The target is a GOLD domain-containing protein from a Bacteroidales bacterium.

Target sequence: MKKLLFYIGTLILIITLSRCMDGGSYEKYDVVLNLTSWSLPDTAKVSVPFNTSLTSLLDNSCLKNMRFEVDKYDNVTYRVYARAVYENHGEMCYDTQNYKDTTISITIEDPGKYYFYFLREGKFRKDSIVIKP

Starting antibody Fv, with heavy (HC) and light (LC) chains each numbered sequentially: VH: QVQLQQSGPELEKPGASVKISCKASGYTSEDIYINWVKQSHGKSLEWIGLINLEYGKTSYNQKFRGKATLTVDKSSSTAYMDLLSLTSEDSAVYFCARSTMEDLSFDYWGSGTPVTVSS VL: DIELTQSPAIMSASPGEKVTMTCSASSSVSFNHWYQQKSGTSPKRWIYDISKLTSGVPGRFSGSGSGNSYSLTISSVEAEDDATYYCQQTLSSPFTFGSGTKVEIK

Backbone model:
């Protein structure tokens, strides 16, 4: 529980009230993103780090600053998703294919089966790993 | 038809403890979580925690750690919440509510268990 | 904790009026839900995943939102809509609720 080690950059952005300085509209807010792919080992050892590789997509030119999140749902269940900042200074956003990758190192201190749910297409997709002594 | 049957009203004294039950029936074989929610005196809803009916794994709102303990009897599909060291501030209606990992909303609710703590 | 601020706390409406209530989150959420609770009863799921209506919910109800701001709209209120409506987020533990919007039908 308290022994889990996560390498997650978490940034919670509070909506900044736009200031009308240039006569154009300004919007900035945080969004939740789906993952496009992930990897999770079938097994790992207690107290030995294992890696999960994560990929998500900035599909809009106004999206930036992608971060990946790992959220503990219960003692053996994790949810994984991405966040980004939407920021628009009054311009038209256009479609992009800007993929971002990361590798997160996770260490689990108790043996057993653990479930990782990865957000894809608006739903959490179940995967699992067995932590051996 | 999914149903959550909760145990009846409780009247207790300060310092006592109480155990509330929530029996789930009518569901199919999916991973089922029972969430517990406190509603104080007609207004606010506070999430207490959840428990997986199959594996008994839990997560708690930090505010309720040390106050609430969640358990499950898998054979009867019954979740339990123990409230410890009761005070008048624990007087509320306590609901159980179902969720799944695919549907994170609380789609079915029990009828609620009133708990009254008085001297 | 993600705080959900609902507005207004109380509103009155006459049958046939359009009403809108809002739910403002302290951080962006994508898993936003709405519950209807009538006096003396348990909450009922009303709208889930921002805009999906629970089976049996009248089509006059709709939900929308993105980022930090979500809303529930009743296009033409009816007497049976007299209730308190709670928003909820289930992105991040603890899964918090708003304080509710009480709709009173005149």

Every structure and outcome here comes from a model's prediction, not from an experiment.

## Trial 1: LC 31

Does the swap LC Phe31→Met gain affinity over the starting design?

Prediction: No, it reduces affinity.

In CDR-L1, the phenylalanine rests against target Leu119 and Phe124, while methionine keeps only Phe124. A flexible chain probably covers this hydrophobic patch less well than a broad ring. The starting design remains the template, the best design so far.

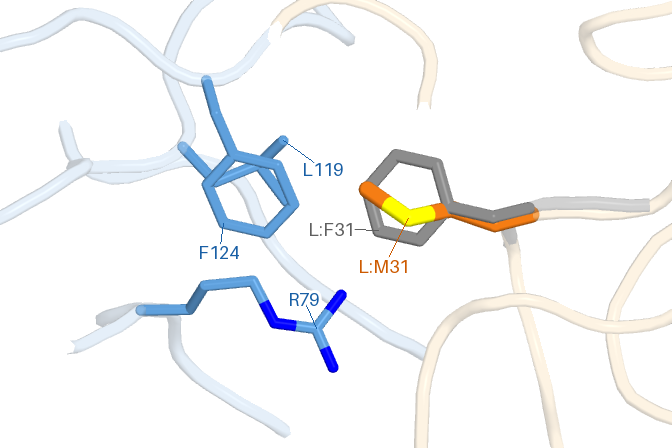
LC Phe31→Met near target Leu119 and Phe124, with the old side chain gray, the new one orange and target residues blue. These views use one predicted model apiece and draw its polar contacts as dashes; a bond that most other predictions lack is treated as absent in the text.

## Trial 2: LC 28

What does LC Ser28→Asn mean for target engagement?

Prediction: Probably weaker engagement.

Like serine, asparagine at this CDR-L1 position hydrogen-bonds to the backbone of target Asp30 and, through its own backbone, to target Arg83. It adds contact with target Val31, while LC Leu91 loses target Val32. These small shifts do not clearly explain the decline.

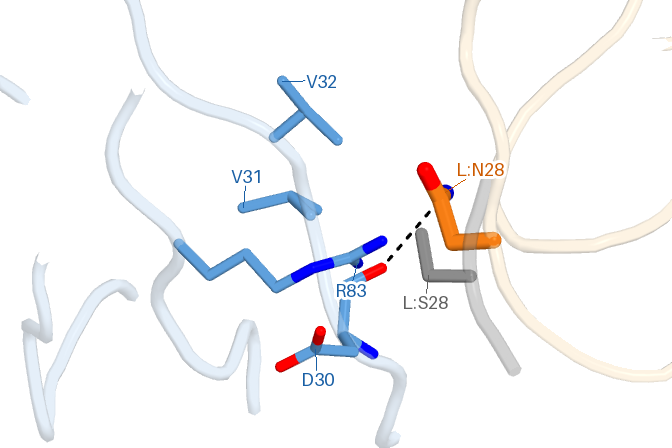
LC Ser28→Asn with target Asp30, Val31, Val32 and Arg83.

## Trial 3: LC 93

Does LC Ser93→Arg weaken binding?

Prediction: Yes, it does.

This CDR-L3 serine has no stable partner, whereas arginine forms a salt bridge with target Asp71 and hydrogen bonds to the target backbone at Lys72 and Tyr73. Costs elsewhere may outweigh those gains: HC Ser59 loses target Asp74, LC Ser28 loses target Arg83, and LC Lys52 approaches the similarly charged target Lys123.

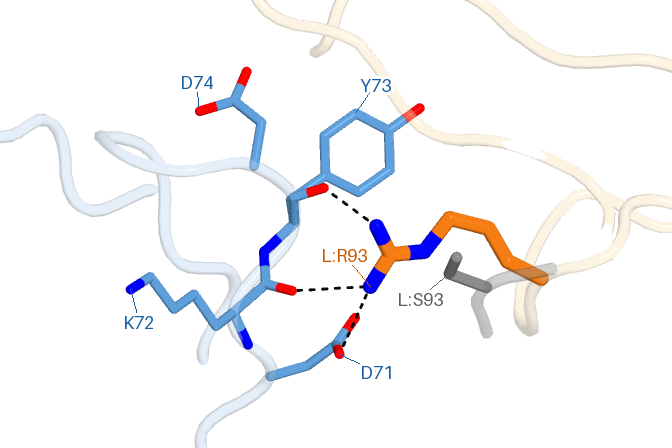
LC Ser93→Arg beside target Asp71, Lys72 and Tyr73.

## Trial 4: HC 33 and 55

Were the binder to carry HC Tyr33→Arg and HC Tyr55→Arg, how would it fare?

Prediction: Likely worse than the template.

In CDR-H1, HC Arg33 still lies against target Tyr73, replaces a hydrogen bond to target Asp74 with a salt bridge, and bonds to target Thr77. In CDR-H2, HC Arg55 keeps the tyrosine's contact with target Tyr115. Losses elsewhere include the salt bridge from HC Asp31 to target Lys126. Neither swap can be blamed alone.

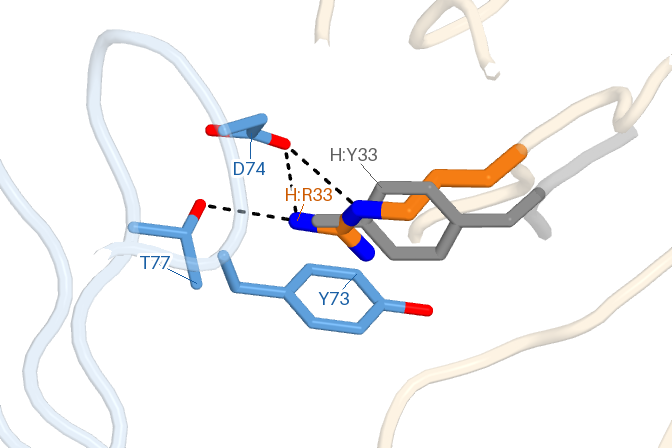
HC Tyr33→Arg with target Tyr73, Asp74 and Thr77.

## Trial 5: LC 28

What is the verdict on LC Ser28→Val: tighter, looser or the same binding?

Prediction: About the same.

Valine stays against target Asp30 but gives up the hydrogen bonds to it and to target Arg83, suggesting that these are dispensable. LC Leu91 again loses target Val32, so that loss alone is unlikely to explain the asparagine result. The template keeps serine.

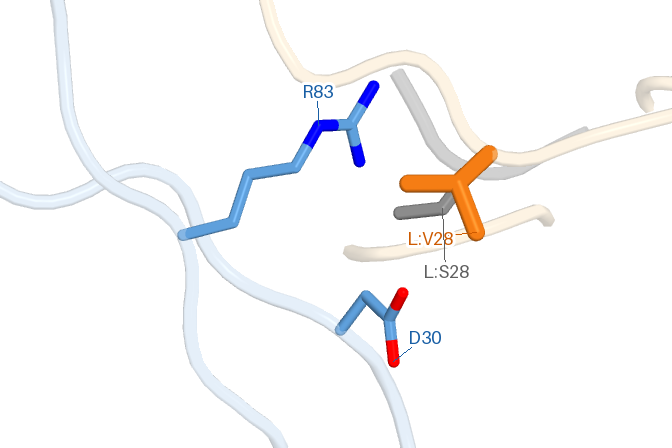
LC Ser28→Val near target Asp30 and Arg83.

## Trial 6: LC 95

Is LC Phe95→Leu a gain-of-affinity swap?

Prediction: Yes, affinity improves greatly.

The CDR-L3 phenylalanine leans on target Tyr73, while leucine only grazes target Arg79. Nearby, however, LC Ser93 gains side-chain and backbone hydrogen bonds to target Asp71. LC Ser28 trades its bond to target Asp30 for contact with target Val31, and HC Ser59 loosens its hold. The smaller side chain may let the loop settle more favorably. This design becomes the template.

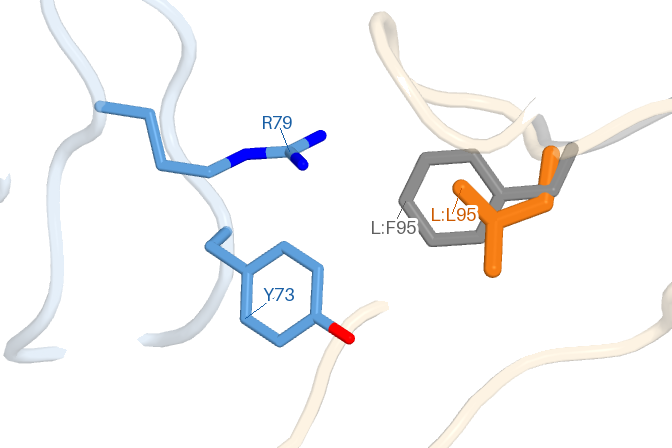
LC Phe95→Leu with target Tyr73 and Arg79.

## Trial 7: HC 55

What does HC Tyr55→Arg alone do to target engagement?

Prediction: Probably stronger engagement.

In the current template, this tyrosine has no lasting target contact. Arginine reaches target Tyr115, plausibly because its long chain and flat, charged tip suit an aromatic neighbor. This casts suspicion on HC Arg33 in trial 4, although the template differed then. The swap is carried forward.

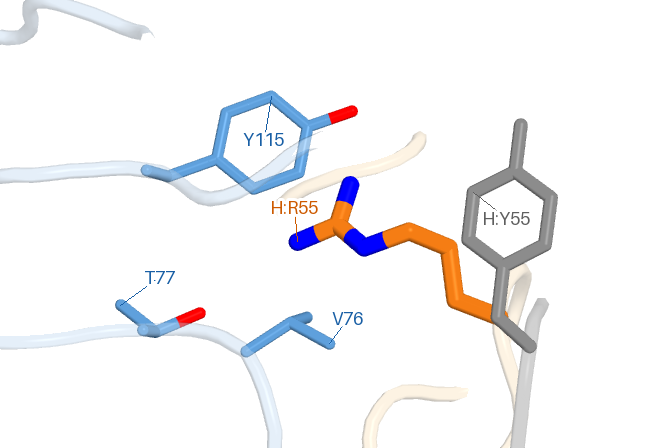
HC Tyr55→Arg near target Val76, Thr77 and Tyr115.

## Trial 8: HC 59

Does HC Ser59→Ile weaken binding?

Prediction: Yes, severely.

This CDR-H2 serine only skims target Lys72, Tyr73 and Asp74, and isoleucine presses against the last two. Despite some added contacts elsewhere, neighboring HC Thr58 loses a backbone hydrogen bond to target Asn75, and LC Phe31 loses target Leu119. The branched bulk may push the binder out of position.

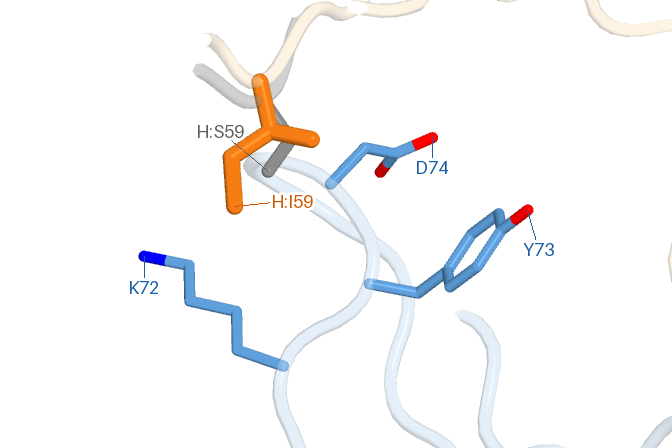
HC Ser59→Ile beside target Lys72, Tyr73 and Asp74.

## Trial 9: LC 92

How would the binder fare with LC Ser92→Lys?

Prediction: Likely on par with the template.

Both residues merely brush target Asp71, Arg79 and Tyr81 from CDR-L3. Lysine forms no salt bridge with the aspartate, so its charge seems to add little. Serine stays.

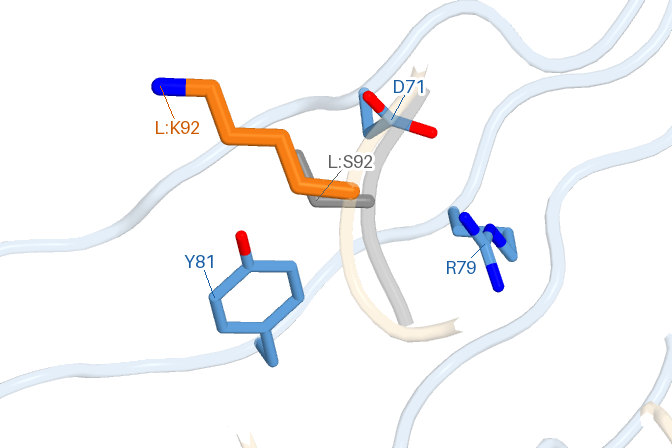
LC Ser92→Lys with target Asp71, Arg79 and Tyr81.

## Trial 10: HC 31 and LC 30

Do HC Asp31→Glu and LC Ser30→Ile together give tighter, looser or the same binding?

Prediction: Tighter.

In CDR-H1, glutamate preserves the hydrogen bond to target Tyr117 and the salt bridge with target Lys126. In CDR-L1, isoleucine spans target Val32 and Leu119, where serine met only Val32, and LC Leu91 regains that valine too. Fuller hydrophobic coverage is a plausible reason, but neither swap is tested alone. Both enter the template.

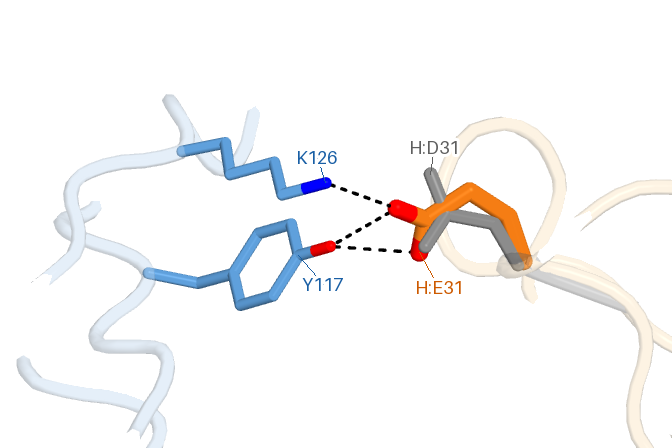
HC Asp31→Glu with target Tyr117 and Lys126.

## Trial 11: HC 50 and LC 31

Does pairing HC Leu50→Ala with LC Phe31→Leu gain affinity?

Prediction: No, it reduces affinity.

The CDR-H2 leucine sits against target Tyr73, which alanine hardly reaches. LC Leu31 holds target Phe124 but loses target Leu119, as methionine did. HC Thr58 also loses its backbone hydrogen bonds to target Asn75. Trimming both side chains probably loosens the fit, though their shares cannot be separated.

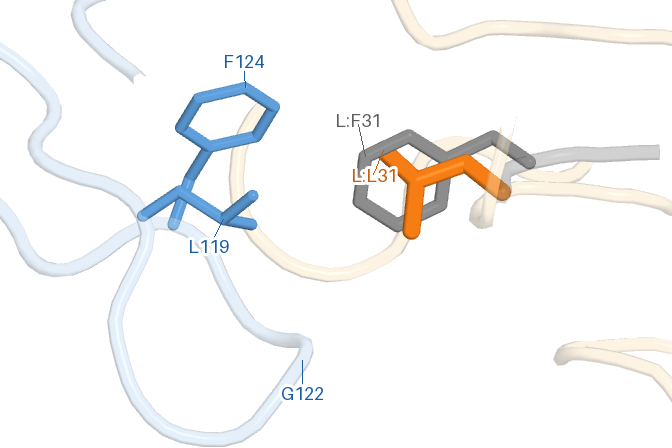
LC Phe31→Leu near target Leu119, Gly122 and Phe124.

## Trial 12: LC 91 and 92

What happens to target engagement with LC Leu91→Thr and LC Ser92→Gly?

Prediction: Probably much weaker engagement.

Threonine keeps the backbone hydrogen bond to target Arg79 but loses leucine's contacts with target Val32 and Tyr81. Glycine, like serine, makes little contact, and adjacent LC Ser93 loses its backbone bond to target Asp71. Lost hydrophobic packing, a floppier CDR-L3 or both could be responsible.

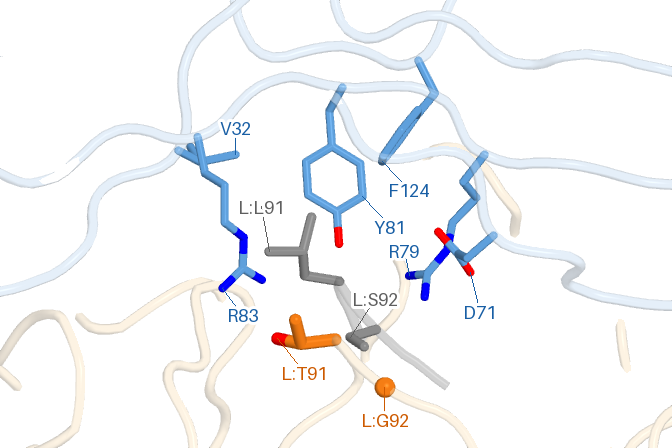
LC Leu91→Thr and LC Ser92→Gly with target Val32, Asp71, Arg79 and Tyr81.

## Trial 13: HC 52

Does HC Asn52→Asp weaken binding?

Prediction: Yes, it does.

The neutral CDR-H2 asparagine sits just within reach of target Asp74. Aspartate has nearly the same shape but puts one negative charge beside another, so repulsion is the likely cause.

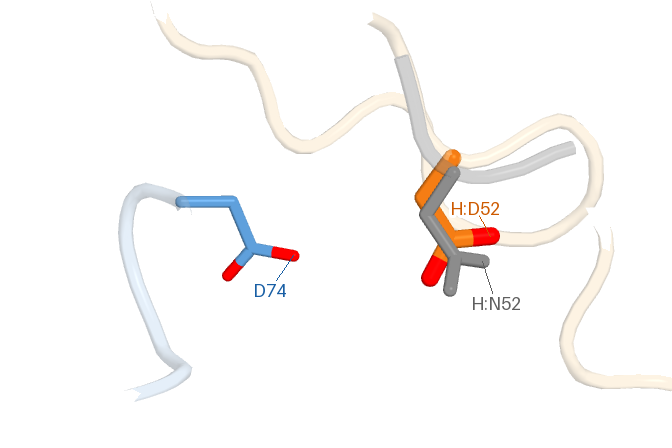
HC Asn52→Asp beside target Asp74.

## Trial 14: HC 33

Were the binder to carry HC Tyr33→Ile, how would it compare?

Prediction: Likely far worse than the template.

The tyrosine lies against target Tyr73 and Asp74 and hydrogen-bonds to the latter. Isoleucine retains only a glancing contact with target Tyr73. Shorter and without a hydroxyl, it appears to replace neither the packing nor the bond.

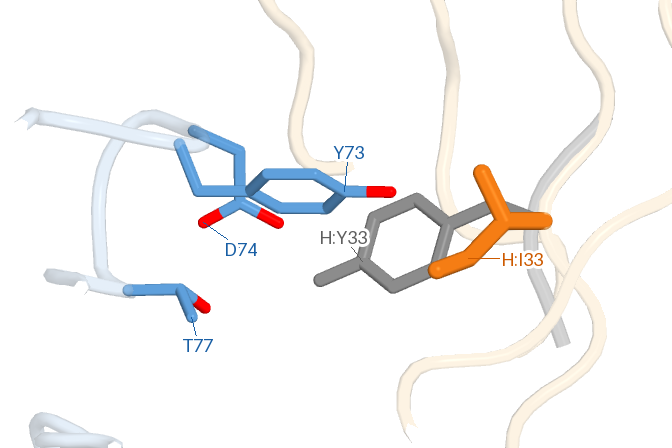
HC Tyr33→Ile with target Tyr73, Asp74 and Thr77.

## Trial 15: LC 92

What is the verdict on LC Ser92→Tyr: tighter, looser or the same?

Prediction: Much looser.

Where serine made only faint contacts, tyrosine hydrogen-bonds to target Arg83. But LC Ser28 loses target Arg83 and Val31, and LC Ile30 loses target Leu119. Since flexible lysine was tolerated on an earlier template, the trouble may be the ring's rigid bulk displacing CDR-L1.

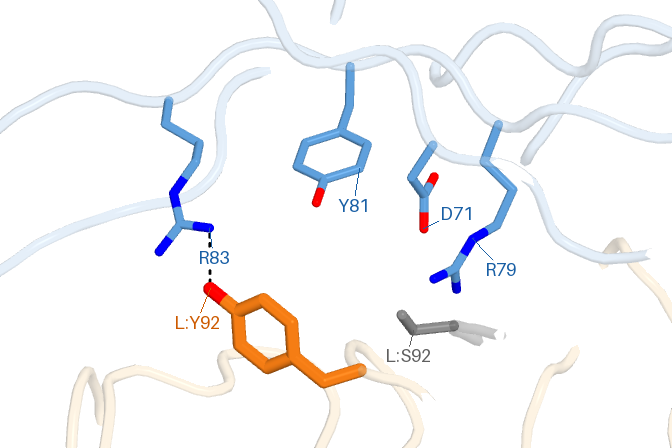
LC Ser92→Tyr near target Asp71, Arg79, Tyr81 and Arg83.

## Trial 16: HC 57

Is HC Lys57→Glu a gain-of-affinity swap?

Prediction: No, affinity is essentially unchanged.

Either CDR-H2 side chain lies along target Asp74, Asn75 and Val76, suggesting that packing matters more than charge here. HC Arg55 gains a salt bridge with target Asp74 while HC Thr58 loses a bond to target Asn75, and these may cancel. The template keeps lysine.

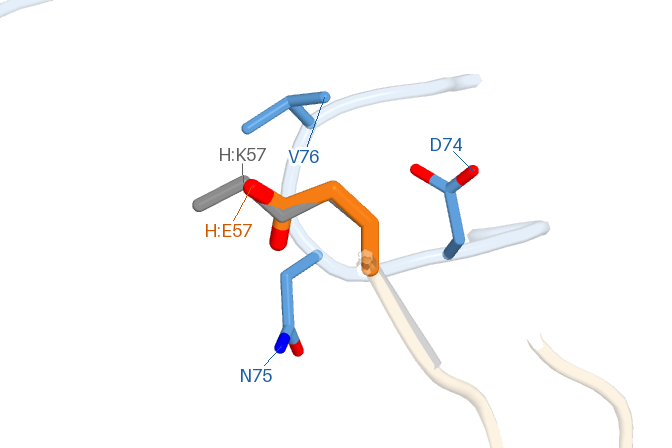
HC Lys57→Glu with target Asp74, Asn75 and Val76.

## The final design

The best design is the template from trial 10, carrying LC Phe95→Leu, HC Tyr55→Arg, HC Asp31→Glu and LC Ser30→Ile. It is predicted to bind far better than the start, with a confidently modelled interface.

Final sequence: VH: QVQLQQSGPELEKPGASVKISCKASGYTSEEIYINWVKQSHGKSLEWIGLINLERGKTSYNQKFRGKATLTVDKSSSTAYMDLLSLTSEDSAVYFCARSTMEDLSFDYWGSGTPVTVSS VL: DIELTQSPAIMSASPGEKVTMTCSASSSVIFNHWYQQKSGTSPKRWIYDISKLTSGVPGRFSGSGSGNSYSLTISSVEAEDDATYYCQQTLSSPLTFGSGTKVEIK

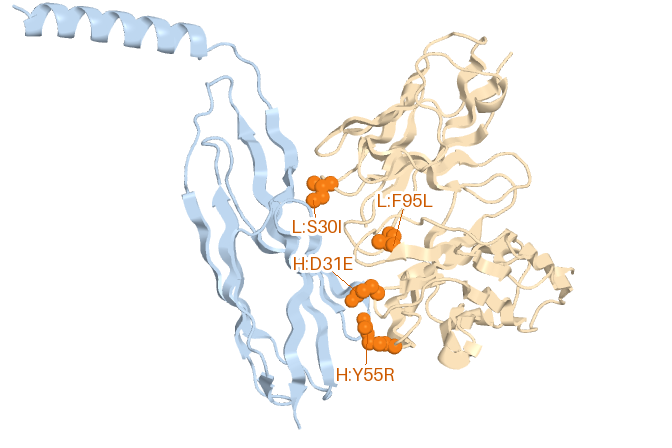
The final complex, with the target pale blue, the binder pale orange and side chains that differ from the start as orange spheres.

## What this target wants

On the light chain, the predictions favor hydrophobic cover for target Val32, Tyr81, Leu119 and Phe124, supplied by LC Ile30, the ring of LC Phe31, and LC Leu91. They prefer leucine to phenylalanine at LC 95, with a small, polar LC Ser93 bonding to target Asp71 and the CDR-L3 backbone bonding to target Arg79.

On the heavy chain, they favor tyrosine at HC 33 against target Tyr73 and Asp74, and arginine at HC 55 against target Tyr115. The best model also keeps an acidic HC 31 by target Lys126, hydrophobic HC Leu50 and HC Met101 on target Tyr73, and the HC Thr58 backbone paired with target Asn75.

The predictions argue against negative charge at HC 52, branched bulk at HC 59, tyrosine at LC 92, arginine at LC 93 and asparagine at LC 28. Several of these add local contacts while others disappear, so a swap is best judged across the whole interface.